A tryptophan on one of the target's helices is the landmark of this site, with nonpolar neighbours around it and an arginine-bearing tail nearby. The target is an SCP2 sterol-binding domain-containing protein from a Thermoleophilaceae bacterium, and the binder is a nanobody.

Target sequence: MKPLVGRVVRFVSRRIAAADRERLERALRGPLRRRAVLWTLFGAMPRFIRRRALERENIVVEWRITGRPDGRDDVRQLVIGDGAAAVLEGEPHEADLILTLSGVDFLLVATGNAMGPALFVSGALELEGDPWLAMRLPRIFGAPGPPRERRPTA

Starting nanobody: QVQLQESGGGLVQAGGSLRLSCTYSGQTFRIISMGWFRQAPGKERETVATIWWRNDKTQYADAVKGRFTISRDNAKDTVYLEMNSLKPEDTAVYYCASLVIESDGEGVINWGQGTQVTVSS

All structures here, and all effects on binding, are computed rather than measured. Residues are numbered sequentially along each chain, not by an antibody scheme.

At the start, that tryptophan, Trp132, is surrounded by binder residues Ser33, Phe37, Thr50, Ala97, Leu99 and Ile109. The binder's three recognition loops divide up the nearby surface: CDR1 meets target Phe120, CDR2 meets Leu127 and Gly129, and CDR3 meets Val121, Met135 and the tail's Arg148 and Arg150. Each round mutates the best nanobody so far, called the template.

## Round 1: positions 33, 50 and 108

For the variant with p.Ser33Gly, p.Thr50Asn and p.Val108Arg, binding probably deteriorates. In the template, Ser33 hydrogen-bonds to target Trp132, Thr50 rests against the same ring, and Val108 lies against target Arg148 and Arg150. The variant cannot be placed reliably, so lost ring contact and repulsion between arginines are only plausible explanations. The template stays.

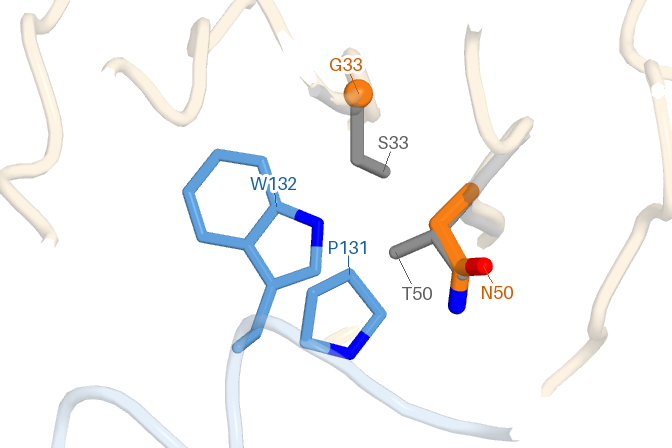
Mutations p.Thr50Asn and p.Ser33Gly are overlaid on the template's pose, with old side chains gray, new ones orange, and target Pro131 and Trp132 blue. The close-ups each come from a single predicted structure, whose polar contacts are dashed; a bond that most other predictions lack is treated as absent in the text.

## Round 2: position 33

Against the target, p.Ser33Met makes for a far worse predicted binder and is dropped. Methionine lacks the hydroxyl that serine offers target Trp132 and needs much more room. No dependable pose emerges, but this single change suggests that the spot is too cramped for a long side chain.

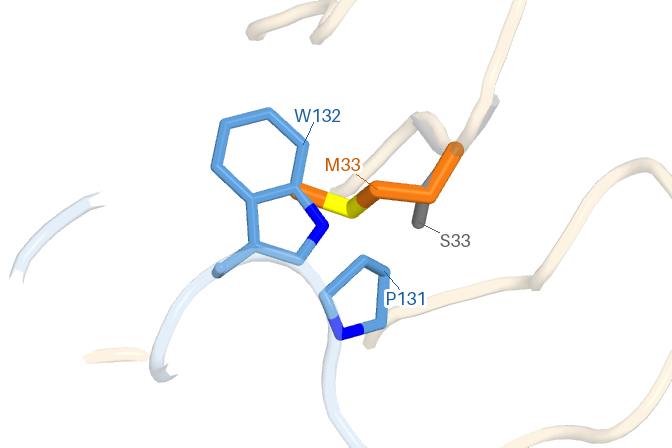
Mutation p.Ser33Met is overlaid on the template's pose beside target Pro131 and Trp132.

## Round 3: positions 101, 107 and 108

With p.Ile101Tyr, p.Gly107Tyr and p.Val108Asp, the modelled binder appears to bind less tightly. In the template's CDR3, Ile101 touches target Val121, while Gly107 grazes target Pro117, Met135 and Arg148. An aspartate beside the tail's arginines looks sensible, but with an uncertain pose and two added rings, its own effect is unreadable. None is kept.

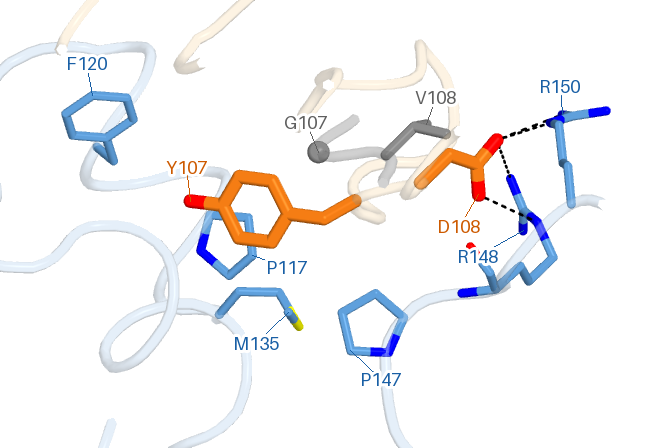
Mutations p.Gly107Tyr and p.Val108Asp appear with target Pro117, Met135, Arg148 and Arg150.

## Round 4: positions 101 and 104

For the p.Ile101Leu and p.Asp104Asn variant, predicted binding deteriorates sharply, so the template stands. Both look conservative, yet asparagine removes the charge behind Asp104's salt bridge to target Arg148, and leucine reshapes the side chain meeting target Val121. Without a trustworthy pose, either could be responsible.

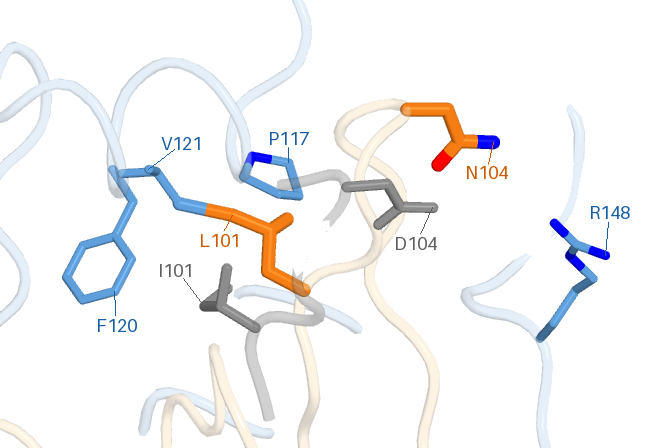
Mutations p.Ile101Leu and p.Asp104Asn appear with target Pro117, Phe120, Val121 and Arg148.

## Round 5: positions 98 and 109

Together, p.Ser98Tyr and p.Ile109Tyr make for a far worse predicted binder, and both are discarded. Binder Ser98 only brushes target Trp132. Binder Ile109 fits against Trp132 and Glu149 of the target, and its backbone hydrogen-bonds to the tail's backbone at Arg148 and Arg150. The new rings may crowd this arrangement, though the variant's placement is unresolved.

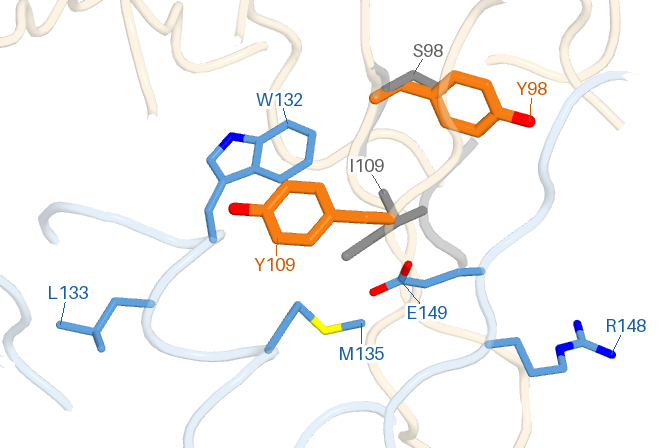
Mutations p.Ile109Tyr and p.Ser98Tyr are overlaid on the template's pose near target Trp132, Met135, Arg148 and Glu149.

## Round 6: positions 54 and 109

With p.Arg54Phe and p.Ile109Tyr, the binder is predicted to bind much less tightly, and neither is retained. Phenylalanine cannot reproduce the hydrogen bond from Arg54, in CDR2, to the backbone of target Leu127. The pose is again uncertain. A second large loss involving Tyr109 casts suspicion on it without isolating it.

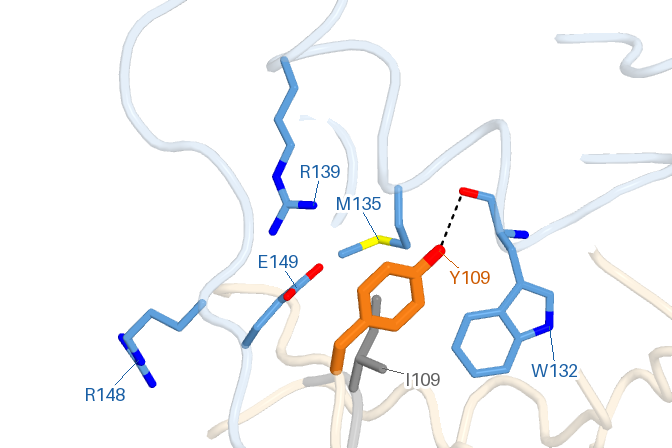
Mutation p.Ile109Tyr appears with target Trp132, Met135, Arg139, Arg148 and Glu149.

## Round 7: positions 32, 99 and 101

For the variant carrying p.Ile32Tyr, p.Leu99Trp and p.Ile101Trp, computed binding deteriorates. The original side chains cover a nonpolar patch: Ile32 meets target Phe120, Leu99 meets target Pro131, Trp132 and Met135, and Ile101 meets target Val121. Large aromatics may overfill that space, although there is no reliable structure to confirm it. The template is unchanged.

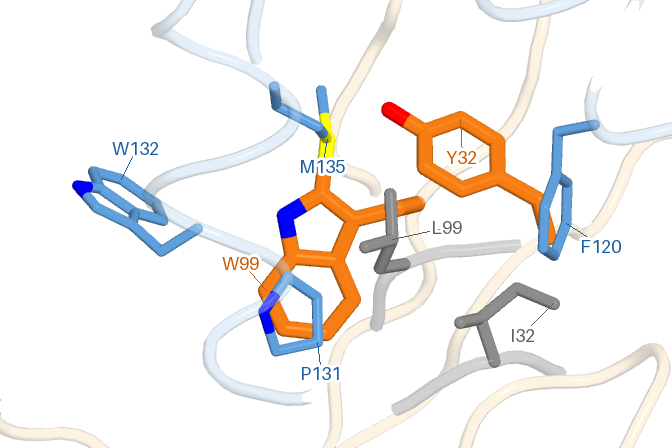
Mutations p.Leu99Trp and p.Ile32Tyr appear with target Phe120, Pro131, Trp132 and Met135.

## Round 8: position 32

Against the target, p.Ile32Val makes for an essentially unchanged binder in the prediction. Valine still reaches target Phe120, and binder Glu106 picks up contact with target Met115. Isoleucine's extra carbon seems dispensable, but the mutation is not adopted in this round.

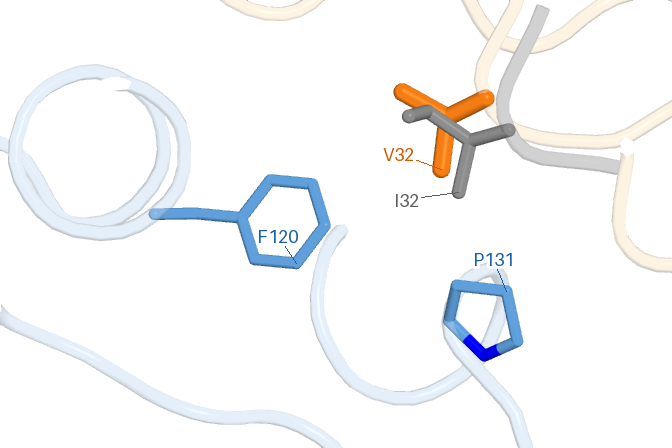
Mutation p.Ile32Val appears beside target Phe120 and Pro131.

## Round 9: position 108

With p.Val108Tyr, the modelled binder appears to bind more tightly, and it becomes the template. Tyrosine lies against target Arg148 and Arg150, as valine did, and binder Gln1 now touches Arg150 too. The partners at position 108 are the same, so the gain may reflect fit: an aromatic ring offers a broad face to arginine's long chain and flat, charged tip.

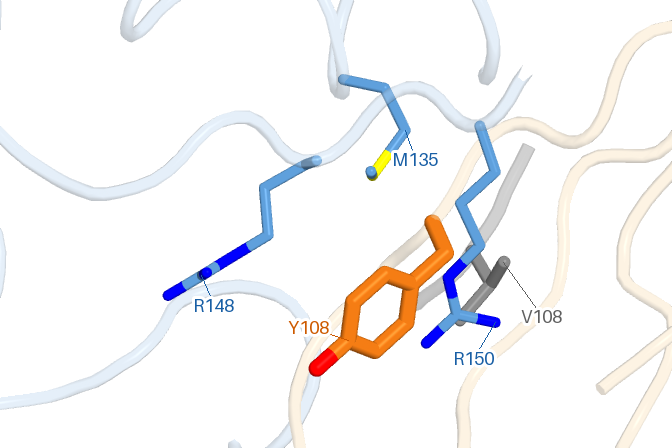
Mutation p.Val108Tyr appears with target Met135, Arg148 and Arg150.

## Round 10: positions 35, 99 and 108

For the p.Gly35Ser, p.Leu99Tyr and p.Tyr108Phe variant, predicted binding deteriorates greatly, and the template holds. Binder Gly35 skims target Trp132 and Leu99 presses against it, so enlarging both may crowd the ring. Position 108 also loses its hydroxyl beside the target's arginines. The pose is unreliable, and these effects cannot be separated.

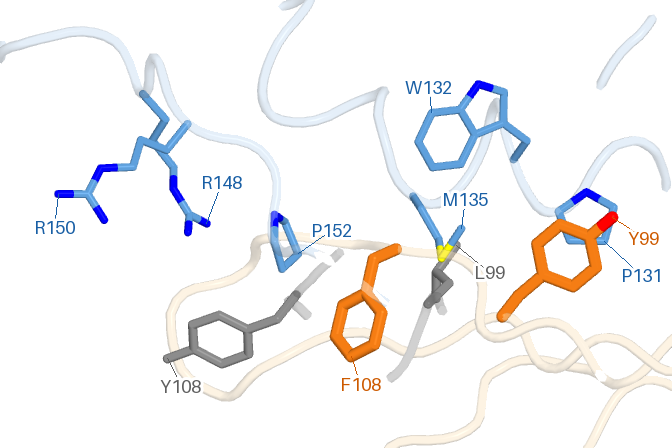
Mutations p.Leu99Tyr and p.Tyr108Phe appear with target Pro131, Trp132, Met135, Arg148 and Arg150.

## Round 11: position 109

On its own, p.Ile109Ala makes for a worse predicted binder and is set aside. Alanine keeps the backbone hydrogen bonds to the tail and still touches target Trp132, but no longer reaches target Glu149. Binder Ser33 and Ile101 lose packing against target Trp132 and Phe120, respectively. New contacts from binder Gln59 to target Gly129, and binder Trp111 to Glu149, apparently do not compensate.

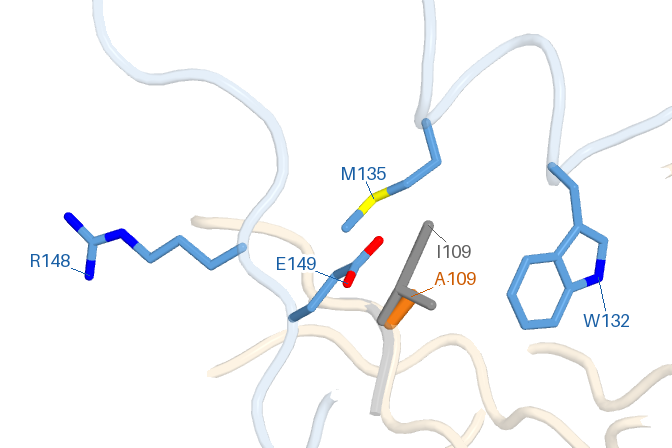
Mutation p.Ile109Ala appears with target Trp132, Met135, Arg148 and Glu149.

## Round 12: positions 30, 105 and 109

With p.Arg30Phe, p.Gly105Tyr and p.Ile109Ala, the binder is predicted to bind more tightly, and all three enter the template. In CDR1, Arg30 hardly reached target Val121, whereas Phe30 covers both it and target Phe120. In CDR3, Tyr105 trades glycine's backbone hydrogen bond to target Ala118 for packing against target Met115, Pro117, Ala118 and Val121. Binder Phe29 also joins in at Val121.

Binder Ala109 retains only its contact with target Trp132 in this model, while binder Ser33 loses its hydrogen bond and packing there and meets target Pro131 instead. Because the alanine alone was unfavorable, the gain probably comes from one or both new rings covering nonpolar surface.

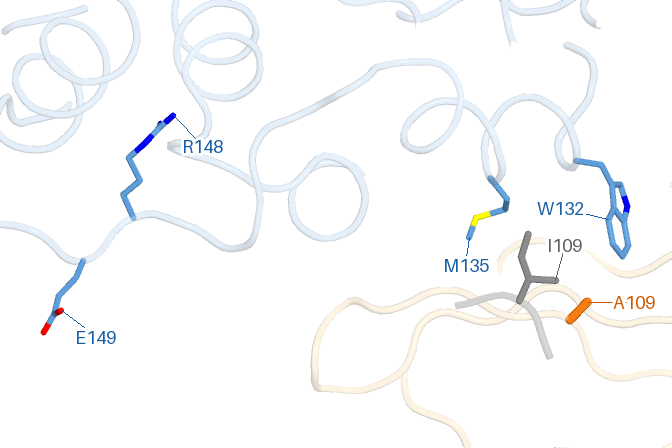
Mutation p.Ile109Ala is shown among target Trp132, Met135, Arg148 and Glu149.

## Round 13: positions 32 and 33

For the p.Ile32Val and p.Ser33Ala variant, predicted binding improves greatly, giving a new template. The two positions keep their respective target partners, Phe120 and Pro131. Elsewhere, binder Tyr105 loses target Pro117 and binder Ala109 loses target Trp132, so the contacts do not explain the gain.

One possibility is that serine's hydroxyl, no longer bonded to Trp132, is costly to bury, whereas alanine suits the nonpolar proline. Valine was neutral alone, but in an earlier template, so the credit belongs to the pair.

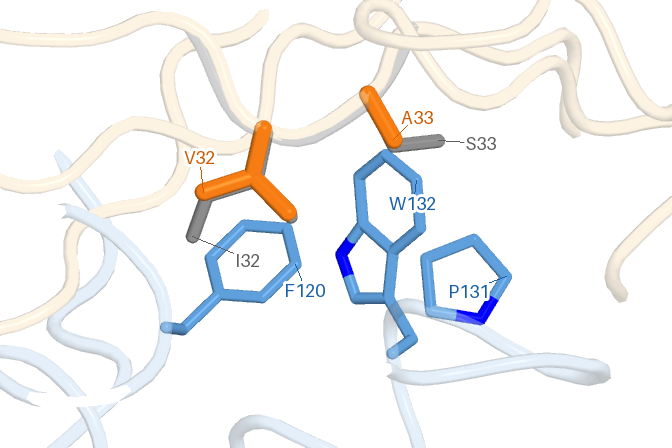
Mutations p.Ser33Ala and p.Ile32Val appear with target Phe120, Pro131 and Trp132, with the old binder overlaid on the new pose.

## Round 14: position 106

Against the target, p.Glu106Gly makes for a worse predicted binder and is not kept. The glutamate only grazes target Met115 and Arg148, and glycine only grazes target Pro117. Although binder Asp104 gains contact with target Ala118, binder Gln1, Phe29 and Tyr105 lose target Arg150, Val121 and Ala118, respectively. Such scattered changes suggest that glycine loosens or reshapes CDR3.

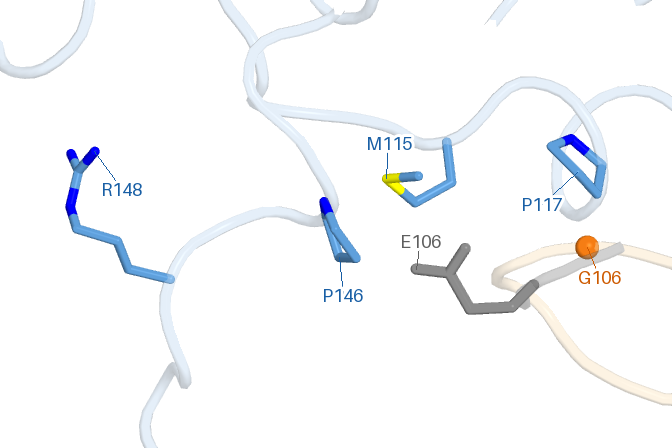
Mutation p.Glu106Gly appears with target Met115, Pro117, Pro146 and Arg148.

## Round 15: positions 35 and 106

With p.Gly35Phe and p.Glu106Met, the modelled binder appears to bind far less tightly, so the template stays. Phe35 reaches target Pro131 and Trp132, while Met106 finds no consistent partner. Binder Arg45 and Thr47 also engage Trp132, and Arg45 forms a salt bridge with target Glu149. However, binder Phe29, Ala33 and Thr50 lose target Val121, Pro131 and Trp132, respectively. The new ring may disturb the tryptophan's seating, though losing Glu106 could also contribute.

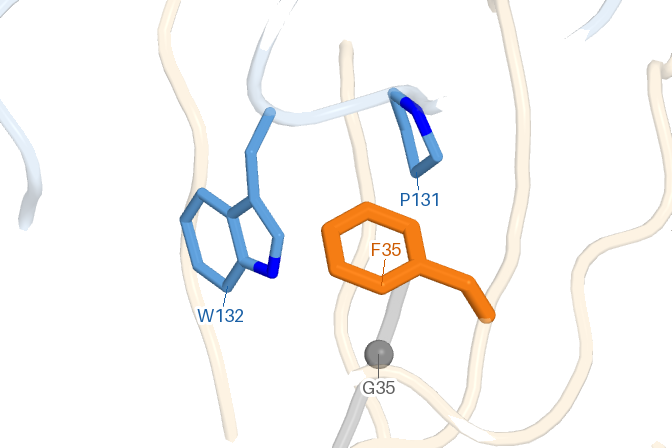
Mutation p.Gly35Phe appears beside target Pro131 and Trp132.

## Round 16: positions 107 and 108

For the p.Gly107Arg and p.Tyr108Phe variant, predicted binding persists about unchanged. Where glycine made only glancing contact, Arg107 lies against target Pro117, Met135 and Pro147 and hydrogen-bonds to the target backbone at Met135, Pro144, Gly145 and Arg148. Phe108 still meets both target arginines but loses tyrosine's hydrogen bond to Arg148. That loss, or the cost of immobilizing a flexible arginine, may offset the additions. Neither mutation is adopted.

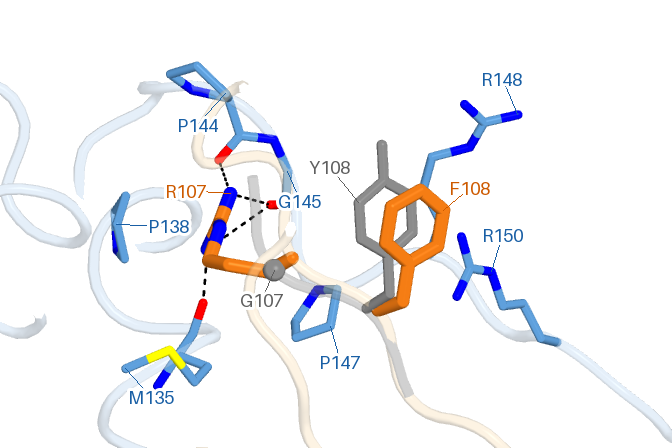
Mutations p.Gly107Arg and p.Tyr108Phe appear with target Met135, Pro144, Gly145, Pro147, Arg148 and Arg150.

## The resulting design

The best design is the round 13 template, carrying p.Arg30Phe, p.Ile32Val, p.Ser33Ala, p.Gly105Tyr, p.Val108Tyr and p.Ile109Ala. It is predicted to bind far better than the starting nanobody, through a confidently modelled interface.

Final sequence: QVQLQESGGGLVQAGGSLRLSCTYSGQTFFIVAMGWFRQAPGKERETVATIWWRNDKTQYADAVKGRFTISRDNAKDTVYLEMNSLKPEDTAVYYCASLVIESDYEGYANWGQGTQVTVSS

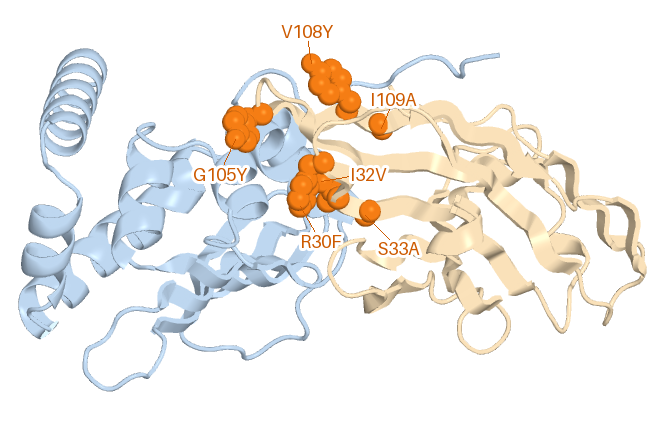
The whole final complex shows the target in pale blue and the binder in pale orange, with side chains that differ from the start as orange spheres.

The predictions favor a binder that leaves room for target Pro131 and Trp132. Binder Ala33, Phe37, Thr50, Ala97 and Leu99 line that space, with position 35 left as glycine. Alongside, binder Trp52, Arg54 and Gln59 supply hydrogen bonds to the target backbone at Gly129 and Phe120.

Added aromatics are favored farther out. Binder Phe30 and Tyr105, introduced together, cover the nonpolar surface around target Phe120 and Val121, supported by the binder's aliphatic Val32 and Ile101. For target Arg148 and Arg150, the models favor tyrosine at binder position 108, backbone pairing through 109 and a salt bridge from Glu102.

The predictions argue against a long side chain at binder position 33, glycine at 106 and alanine at 109 as a lone change. More tentatively, since the evidence comes from combined mutations, they discourage large rings at 35, 99, 101 and 109, a charged residue at 108, and removing the charge at 104.